# Tuning a nanobody against an archaeal RNase P protein

The target is ribonuclease P protein component 2 from Archaeoglobales, part of the enzyme that trims precursor tRNAs. The site combines a helical surface, running from serine through isoleucine, lysine and methionine side chains, with a neighboring loop and β-strand.

Target sequence: MKRLPPSLRHRKRYIAFRIIGLRTSDRTSDQSENIKKVAHKLMENLISLFGEVGLTNSSVWIEYMENEYGIIRCSNESLDKVMIAFSLISEIDGVKVLPITLGVSGTIKRCKMKYLKGGVESANATDGL

Starting nanobody: QVQLVESGGGSVQAGGSLRLSCAASGYSLRNILLGWFRQAPGKEREGVAALIGGDGDTYYADSVKGRFTVSLDNAKNTVYLQMNSLKPEDTALYYCAAVFGVSYLRLNPKLYLYWGQGTQVTVSA

Folding the sequences together gives this model.
Amino acid sequence: MKRLPPSLRHRKRYIAFRIIGLRTSDRTSDQSENIKKVAHKLMENLISLFGEVGLTNSSVWIEYMENEYGIIRCSNESLDKVMIAFSLISEIDGVKVLPITLGVSGTIKRCKMKYLKGGVESANATDGL
Amino acid sequence: QVQLVESGGGSVQAGGSLRLSCAASGYSLRNILLGWFRQAPGKEREGVAALIGGDGDTYYADSVKGRFTVSLDNAKNTVYLQMNSLKPEDTALYYCAAVFGVSYLRLNPKLYLYWGQGTQVTVSA
């Protein structure tokens, strides 16, 4: 078979990430520049590895990014491809960076609580699912 | 690489209408945030409207809400800004802009990577 139910094929996944080494010296300027540069690098890697169809099928969006942390939204079927493309981001503006996947969730709210807010502020008793 | 070309600017009396067009070439618009920005003389560039490619969701600055409408024609890879009930305060150089894969801070010009050349809109009292 190969035909998935429509709801499964359009299901979203949220990837919490950190990119160590991002330049953050100018708070407001660096935030906007970092967001668009990370999104662009991710697009380039997806095209390079999986073609324009791979990019389109990924439905990839940066939903949130602050300092070195962020959340990528993508289609369920492209999760592994998006994580590979993200892991291959090795430099931004010629400066070496280290991308790290922190975790994956089915909603942005849970993603923030489990991997960003919970990982930054609390020890995690509320992370049990 | 995305290239953007605006057209449709001009002069109009207050209360009139104009429709700006932005022809995009390059990648599919499905993963691109598209925005309209404007800059009046002596002022900073400000966000006017934005559209999320694929979803079609739209966002507007409070100053234009109810008067301006952004839309996308996927077949022509063209985004439009329909501007109704124009006021002298709408006089500005209008830019089309795009960025891949970003879905928040939609009216912040610093988020956008690709820019058109701009088209002038002048609204007479």

Numbering runs sequentially along each chain, with no antibody scheme. All structures and binding effects here are computed, not measured. Each mutant is built on the running best and compared with it.

## Y27F/N31H

What happens when two CDR1 side chains change together? Binder Tyr27 rests on target Met43, Ile47 and Glu52, while Asn31 grazes the target around Ser59. The mutant scores below the start. It has no reliable pose, so contacts cannot explain why.

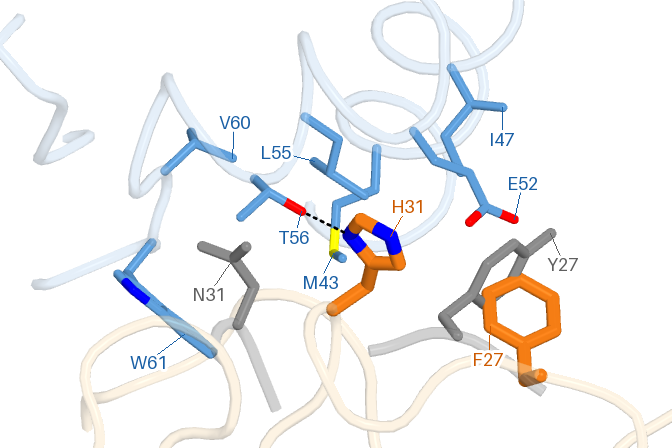
Y27F/N31H near target Met43, Ile47 and Trp61, with old side chains gray, new ones orange and target residues blue. Here and below, any dashes link polar atoms that lie close in one sampled model; the description keeps to bonds found in a majority of the models.

## Y104W/K110W

How do two tryptophans fare in CDR3? Binder Tyr104 contacts target Ile35, Glu63 and Tyr64 and hydrogen-bonds to the Met65 backbone; the backbone of Lys110 bonds to target Lys36. The mutant ranks far lower. Its placement is uncertain, though excess bulk is a plausible cause.

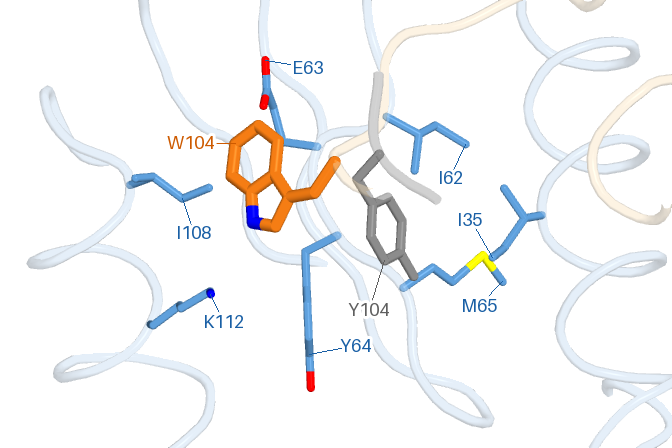
Y104W laid onto the earlier design's pose, near target Ile35, Tyr64 and Met65.

## Y104L

What about leucine in place of that same tyrosine, which lies between target Ile35 and the strand? Predicted affinity increases, and Y104L becomes the running best. Leu104 gives up the bond to target Met65, keeps the other neighbors and adds Ile62. A compact hydrophobe probably fits between the two isoleucines better than a ring does.

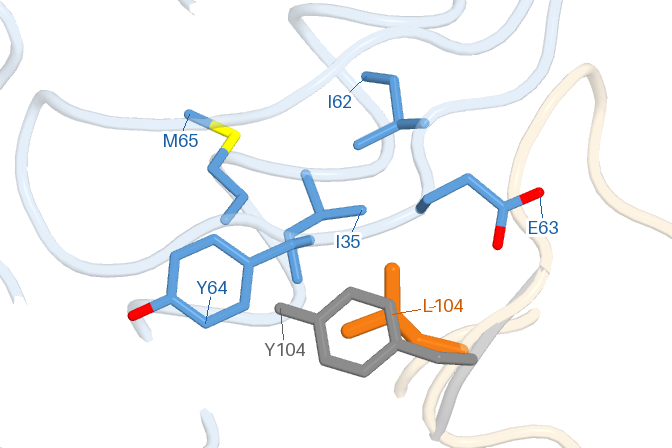
Y104L among target Ile35, Ile62, Glu63, Tyr64 and Met65.

## I52N/K110N

What do two asparagines do? Binder Ile52, in CDR2, leans on target Trp61, and Lys110 bonds through its backbone to target Lys36. The pair comes out ahead in the prediction and is carried forward.

Both contacts persist. Binder Ser103 regains contact with target Trp61 but loses some hydrogen bonding to the strand. Removing a positive charge near target Lys36 may help, though neither substitution is tested alone.

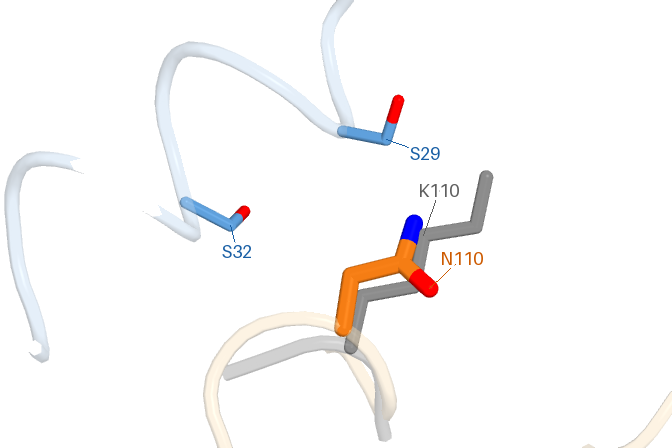
K110N near target Ser29 and Ser32.

## G101L/V102F

How does the middle of CDR3 respond to larger side chains? Binder Gly101 pairs backbone to backbone with target Ile62, and Val102 touches target Ile35. The mutant scores far below the running best, with no dependable pose. Crowding may disrupt the backbone pairing.

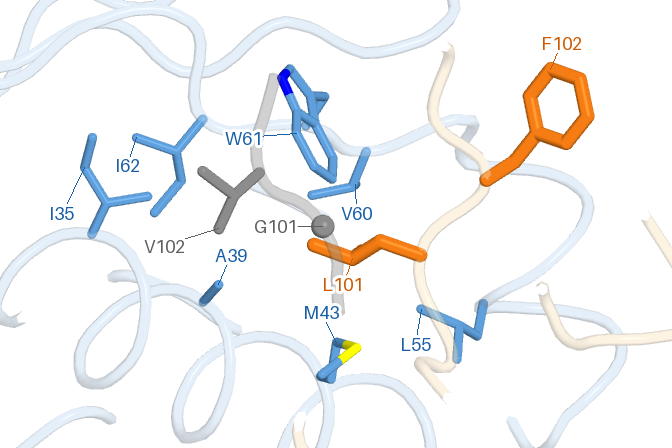
G101L/V102F near target Ile35, Val60, Trp61 and Ile62.

## L33I/V102A

And if position 102 shrinks? Binder Val102 sits against target Ile35, while Leu33 only brushes target Trp61. Predicted affinity decreases sharply, and the binding mode is unresolved. Alanine may leave a gap, but L33I could equally be responsible.

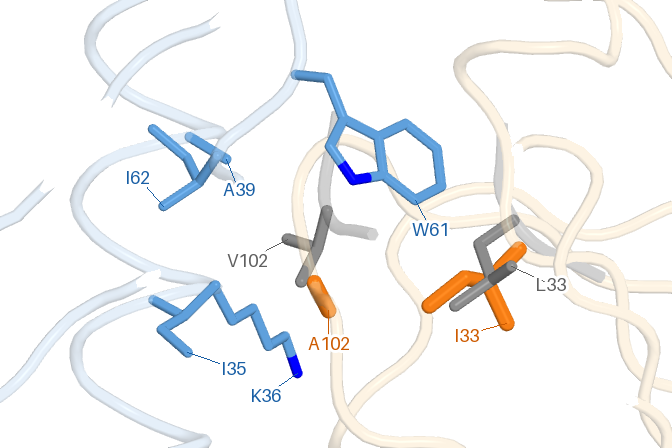
L33I/V102A near target Ile35, Lys36 and Trp61.

## G54A

What difference does one methyl group make? Binder Gly54, in CDR2, lies just within reach of target Trp61. The mutant ranks far lower. Ala54 now contacts Trp61, while binder Ser103 no longer does. That trade hardly explains so large a drop; perhaps the loop needs glycine's backbone freedom.

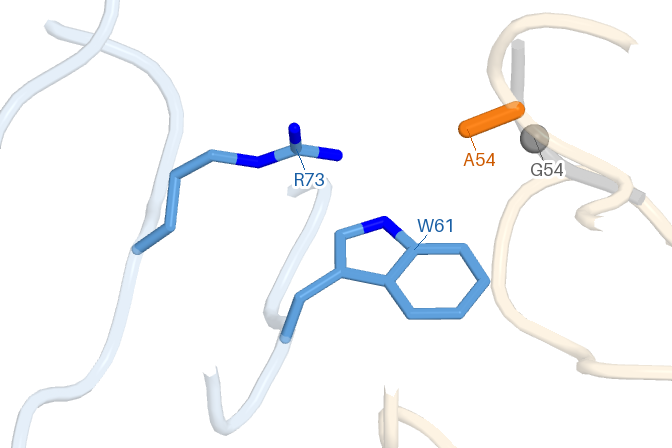
G54A beside target Trp61 and Arg73.

## L33Y

What does an aromatic ring do at position 33? Binder Leu33 makes only glancing contact with target Trp61. L33Y is predicted to destabilize the complex severely and yields no trustworthy pose. Since the isoleucine mutant also fell behind, leucine's shape may support the binder's own loops.

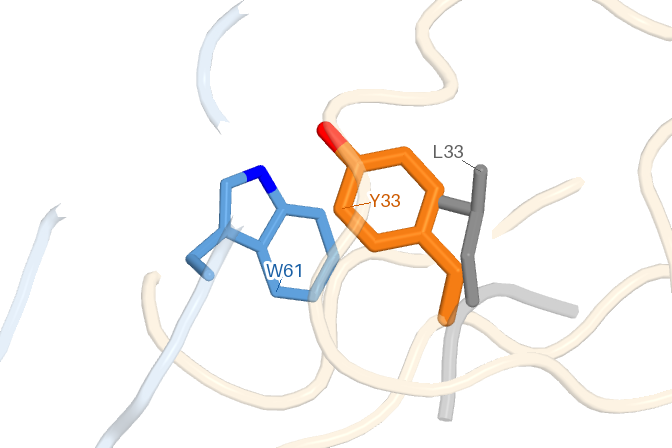
L33Y near target Trp61.

## N31M/L111F

How do two larger hydrophobes fare? In the running best, binder Asn31 touches target Leu55 and Leu111 touches target Ile35. The mutant comes out far behind in the prediction. Without a settled pose, the cause stays open.

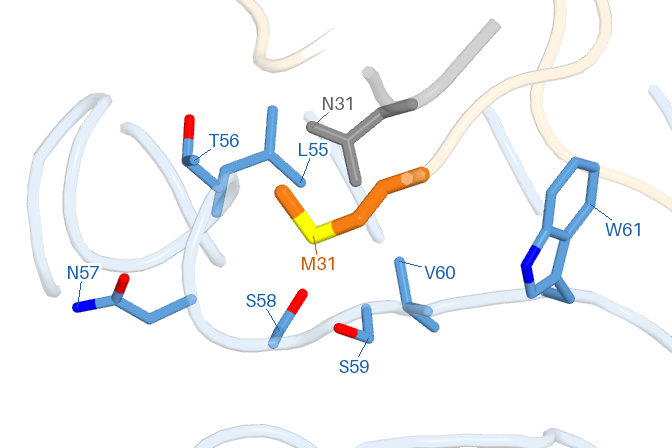
N31M near target Leu55, Ser58, Ser59 and Trp61.

## R30I/I32F

What if CDR1 becomes more hydrophobic on either side of Asn31? Binder Arg30 skims target Thr56 and Trp61, and Ile32 skims Trp61. The mutant scores far above the running best and takes its place.

Ile30 settles on target Thr56, and Phe32 reaches target Met43, whose flexible side chain suits an aromatic partner. Binder Asn31 leaves target Leu55 and gains hydrogen bonds to Ser58 and the Ser59 backbone. The pair seems to reseat the loop, so the credit cannot be divided.

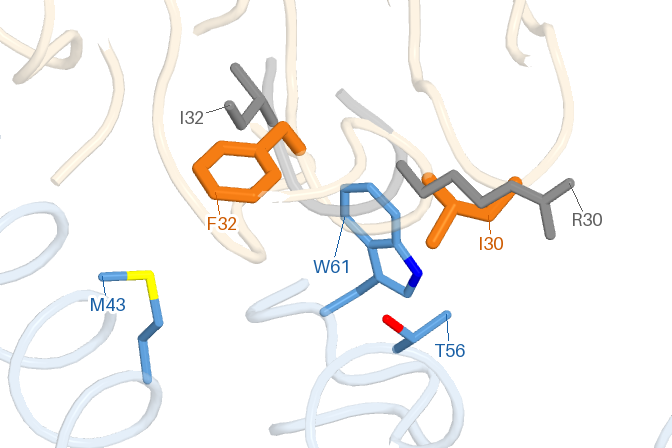
R30I/I32F with target Met43, Thr56 and Trp61.

## N31T/F100N

How do small polar residues fare at these two positions? Binder Asn31 bonds to target Ser58 and the Ser59 and Val60 backbone; Phe100 nestles among target Met43, Leu46, Leu55 and Val60. Predicted affinity decreases steeply, and no clear pose emerges. Asparagine is probably a poor match for that greasy pocket, and threonine may not reproduce the hydrogen bonds.

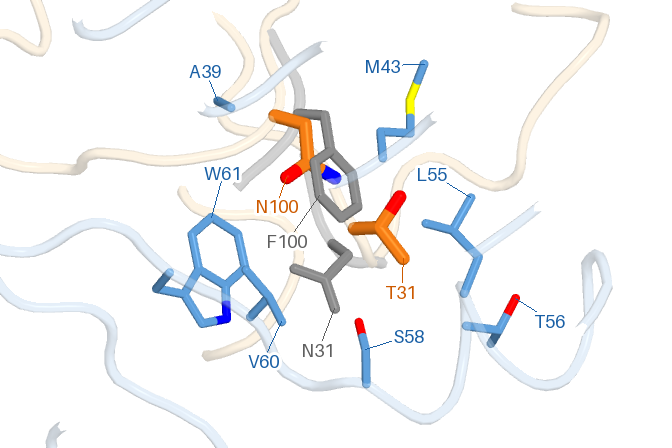
N31T/F100N laid onto the earlier design's pose, near target Met43, Leu55, Ser58 and Val60.

## G101S

What does a small side chain do at binder Gly101, the backbone partner of target Ile62? The mutant ranks lower. Ser101 keeps the pairing and adds hydrogen bonds to the target's Val60 and Trp61 backbone, but binder Asn31 loses its hold on target Ser58 and Ser59. Even serine may crowd this junction.

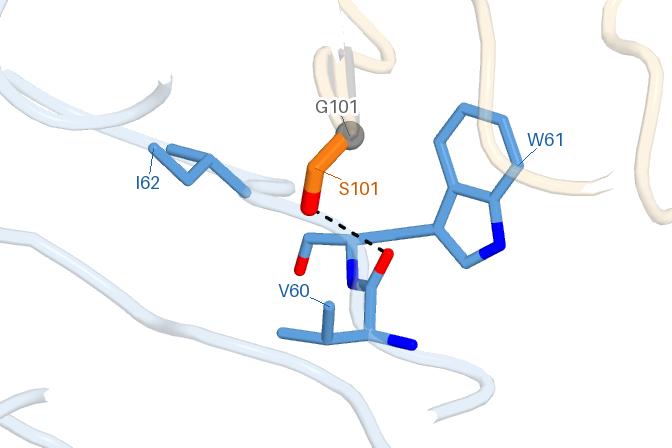
G101S against target Val60, Trp61 and Ile62.

## F32W/G54L

What follows from enlarging both CDR1 and CDR2? Binder Phe32 rests on target Met43, and Gly54 grazes target Trp61. The mutant comes out far behind in the prediction.

Trp32 keeps Met43, and Leu54 reaches target Ser59 and Trp61. However, binder Asn31 loses its bonds to Ser58 and Ser59, and Phe100 loses target Leu46. The added bulk appears to shift existing anchors.

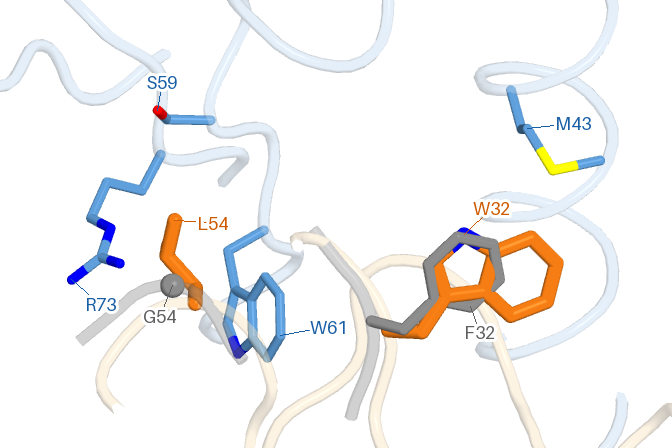
F32W/G54L near target Met43, Ser59 and Trp61.

## G101E/N108T

How does a charge at position 101 combine with threonine at 108? Binder Gly101 pairs with target Ile62, and Asn108 hydrogen-bonds to target Ser32. The mutant scores far below the running best and cannot be placed reliably. Glutamate may be both too large and costly to bury.

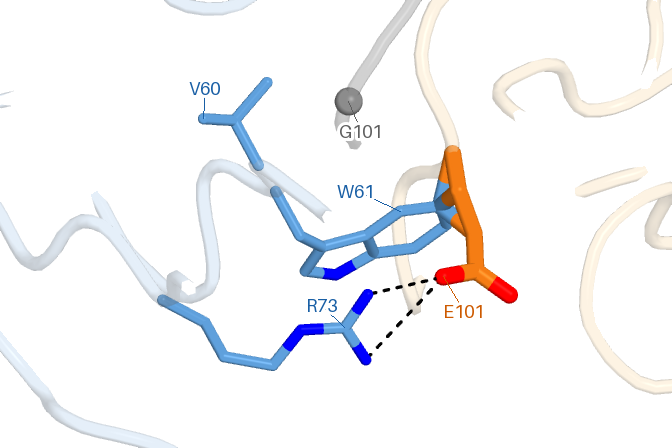
G101E near target Val60, Trp61 and Arg73.

## S28I/F100L

Can leucine stand in for phenylalanine while position 28 grows? Binder Phe100 fills the pocket beside target Met43, and Ser28 lightly touches target Thr56. The pair is predicted to destabilize the complex greatly.

Ile28 finds no lasting partner. Leu100 keeps target Met43 and Val60 and adds Ala39, but loses Leu46 and Leu55, suggesting an underfilled pocket. Binder Asn31 again lets go of target Ser58 and Ser59.

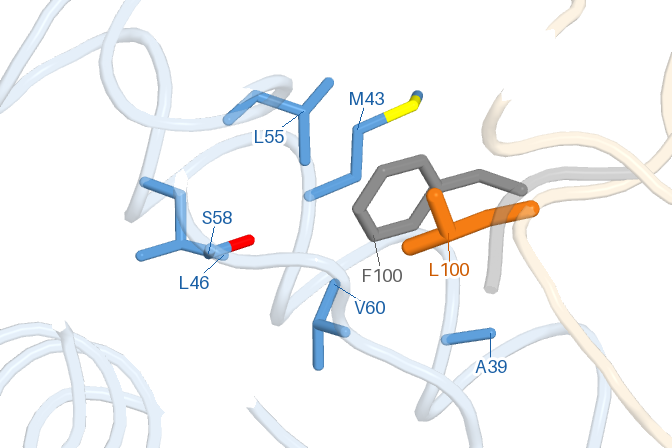
F100L among target Ala39, Met43, Leu46, Leu55 and Val60.

## N52E/G101Y

What do an acid and a ring do beside the strand? Binder Asn52 contacts target Trp61, and Gly101 pairs with target Ile62. The mutant ranks far lower, with an uncertain pose. Crowding at 101 would fit the earlier mutants, though glutamate may contribute.

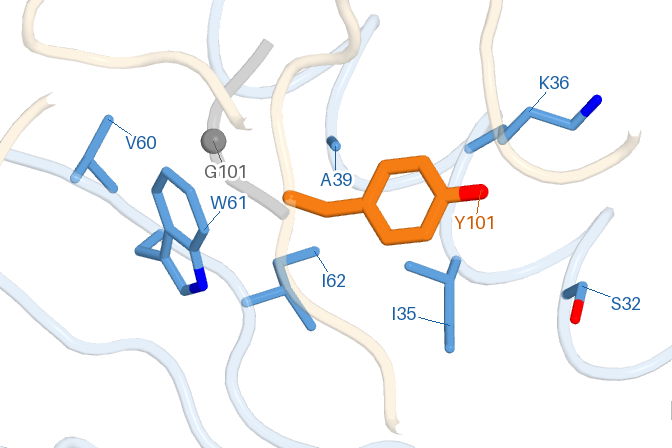
G101Y near target Ile35, Ala39, Val60 and Ile62.

## The resulting design

The best design carries R30I/I32F/I52N/Y104L/K110N. It ranks far higher than the start, and its interface is predicted with confidence.

Final sequence: QVQLVESGGGSVQAGGSLRLSCAASGYSLINFLLGWFRQAPGKEREGVAALNGGDGDTYYADSVKGRFTVSLDNAKNTVYLQMNSLKPEDTALYYCAAVFGVSLLRLNPNLYLYWGQGTQVTVSA

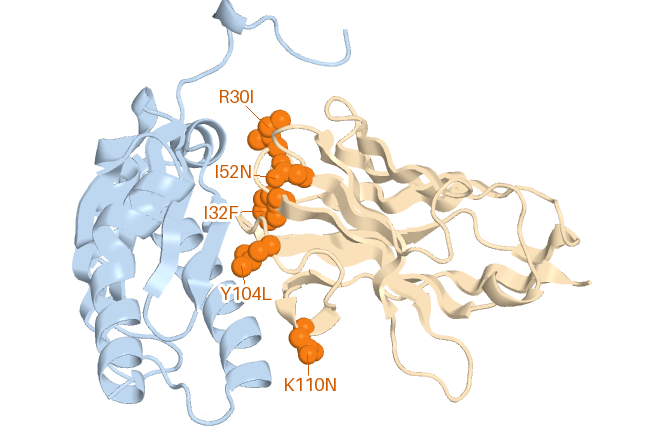
The final complex, with the target pale blue, the binder pale orange and side chains that differ from the start as orange spheres.

## What this target wants

The predictions favor a CDR3 that pairs with the target strand at Ile62 through the backbones of binder Gly101 and Ser103. Hydrophobes flank that pairing: binder Phe100 fills the pocket of target Met43, Leu46, Leu55 and Val60, while the aliphatic Val102, Leu104 and Leu111 cover target Ile35.

In CDR1, they favor Ile30 and Phe32 together, against target Thr56 and Met43, with Asn31 bonding to the target from Ser58 to Val60. The neutral, polar pair Asn52 and Asn110 is also preferred.

The changes to avoid are side chains at binder Gly54 or Gly101, replacements for Leu33 and, more tentatively, a smaller residue at 100. Extra contacts are no guarantee: several mutants gain some while loosening Asn31, and each of those falls behind in the prediction.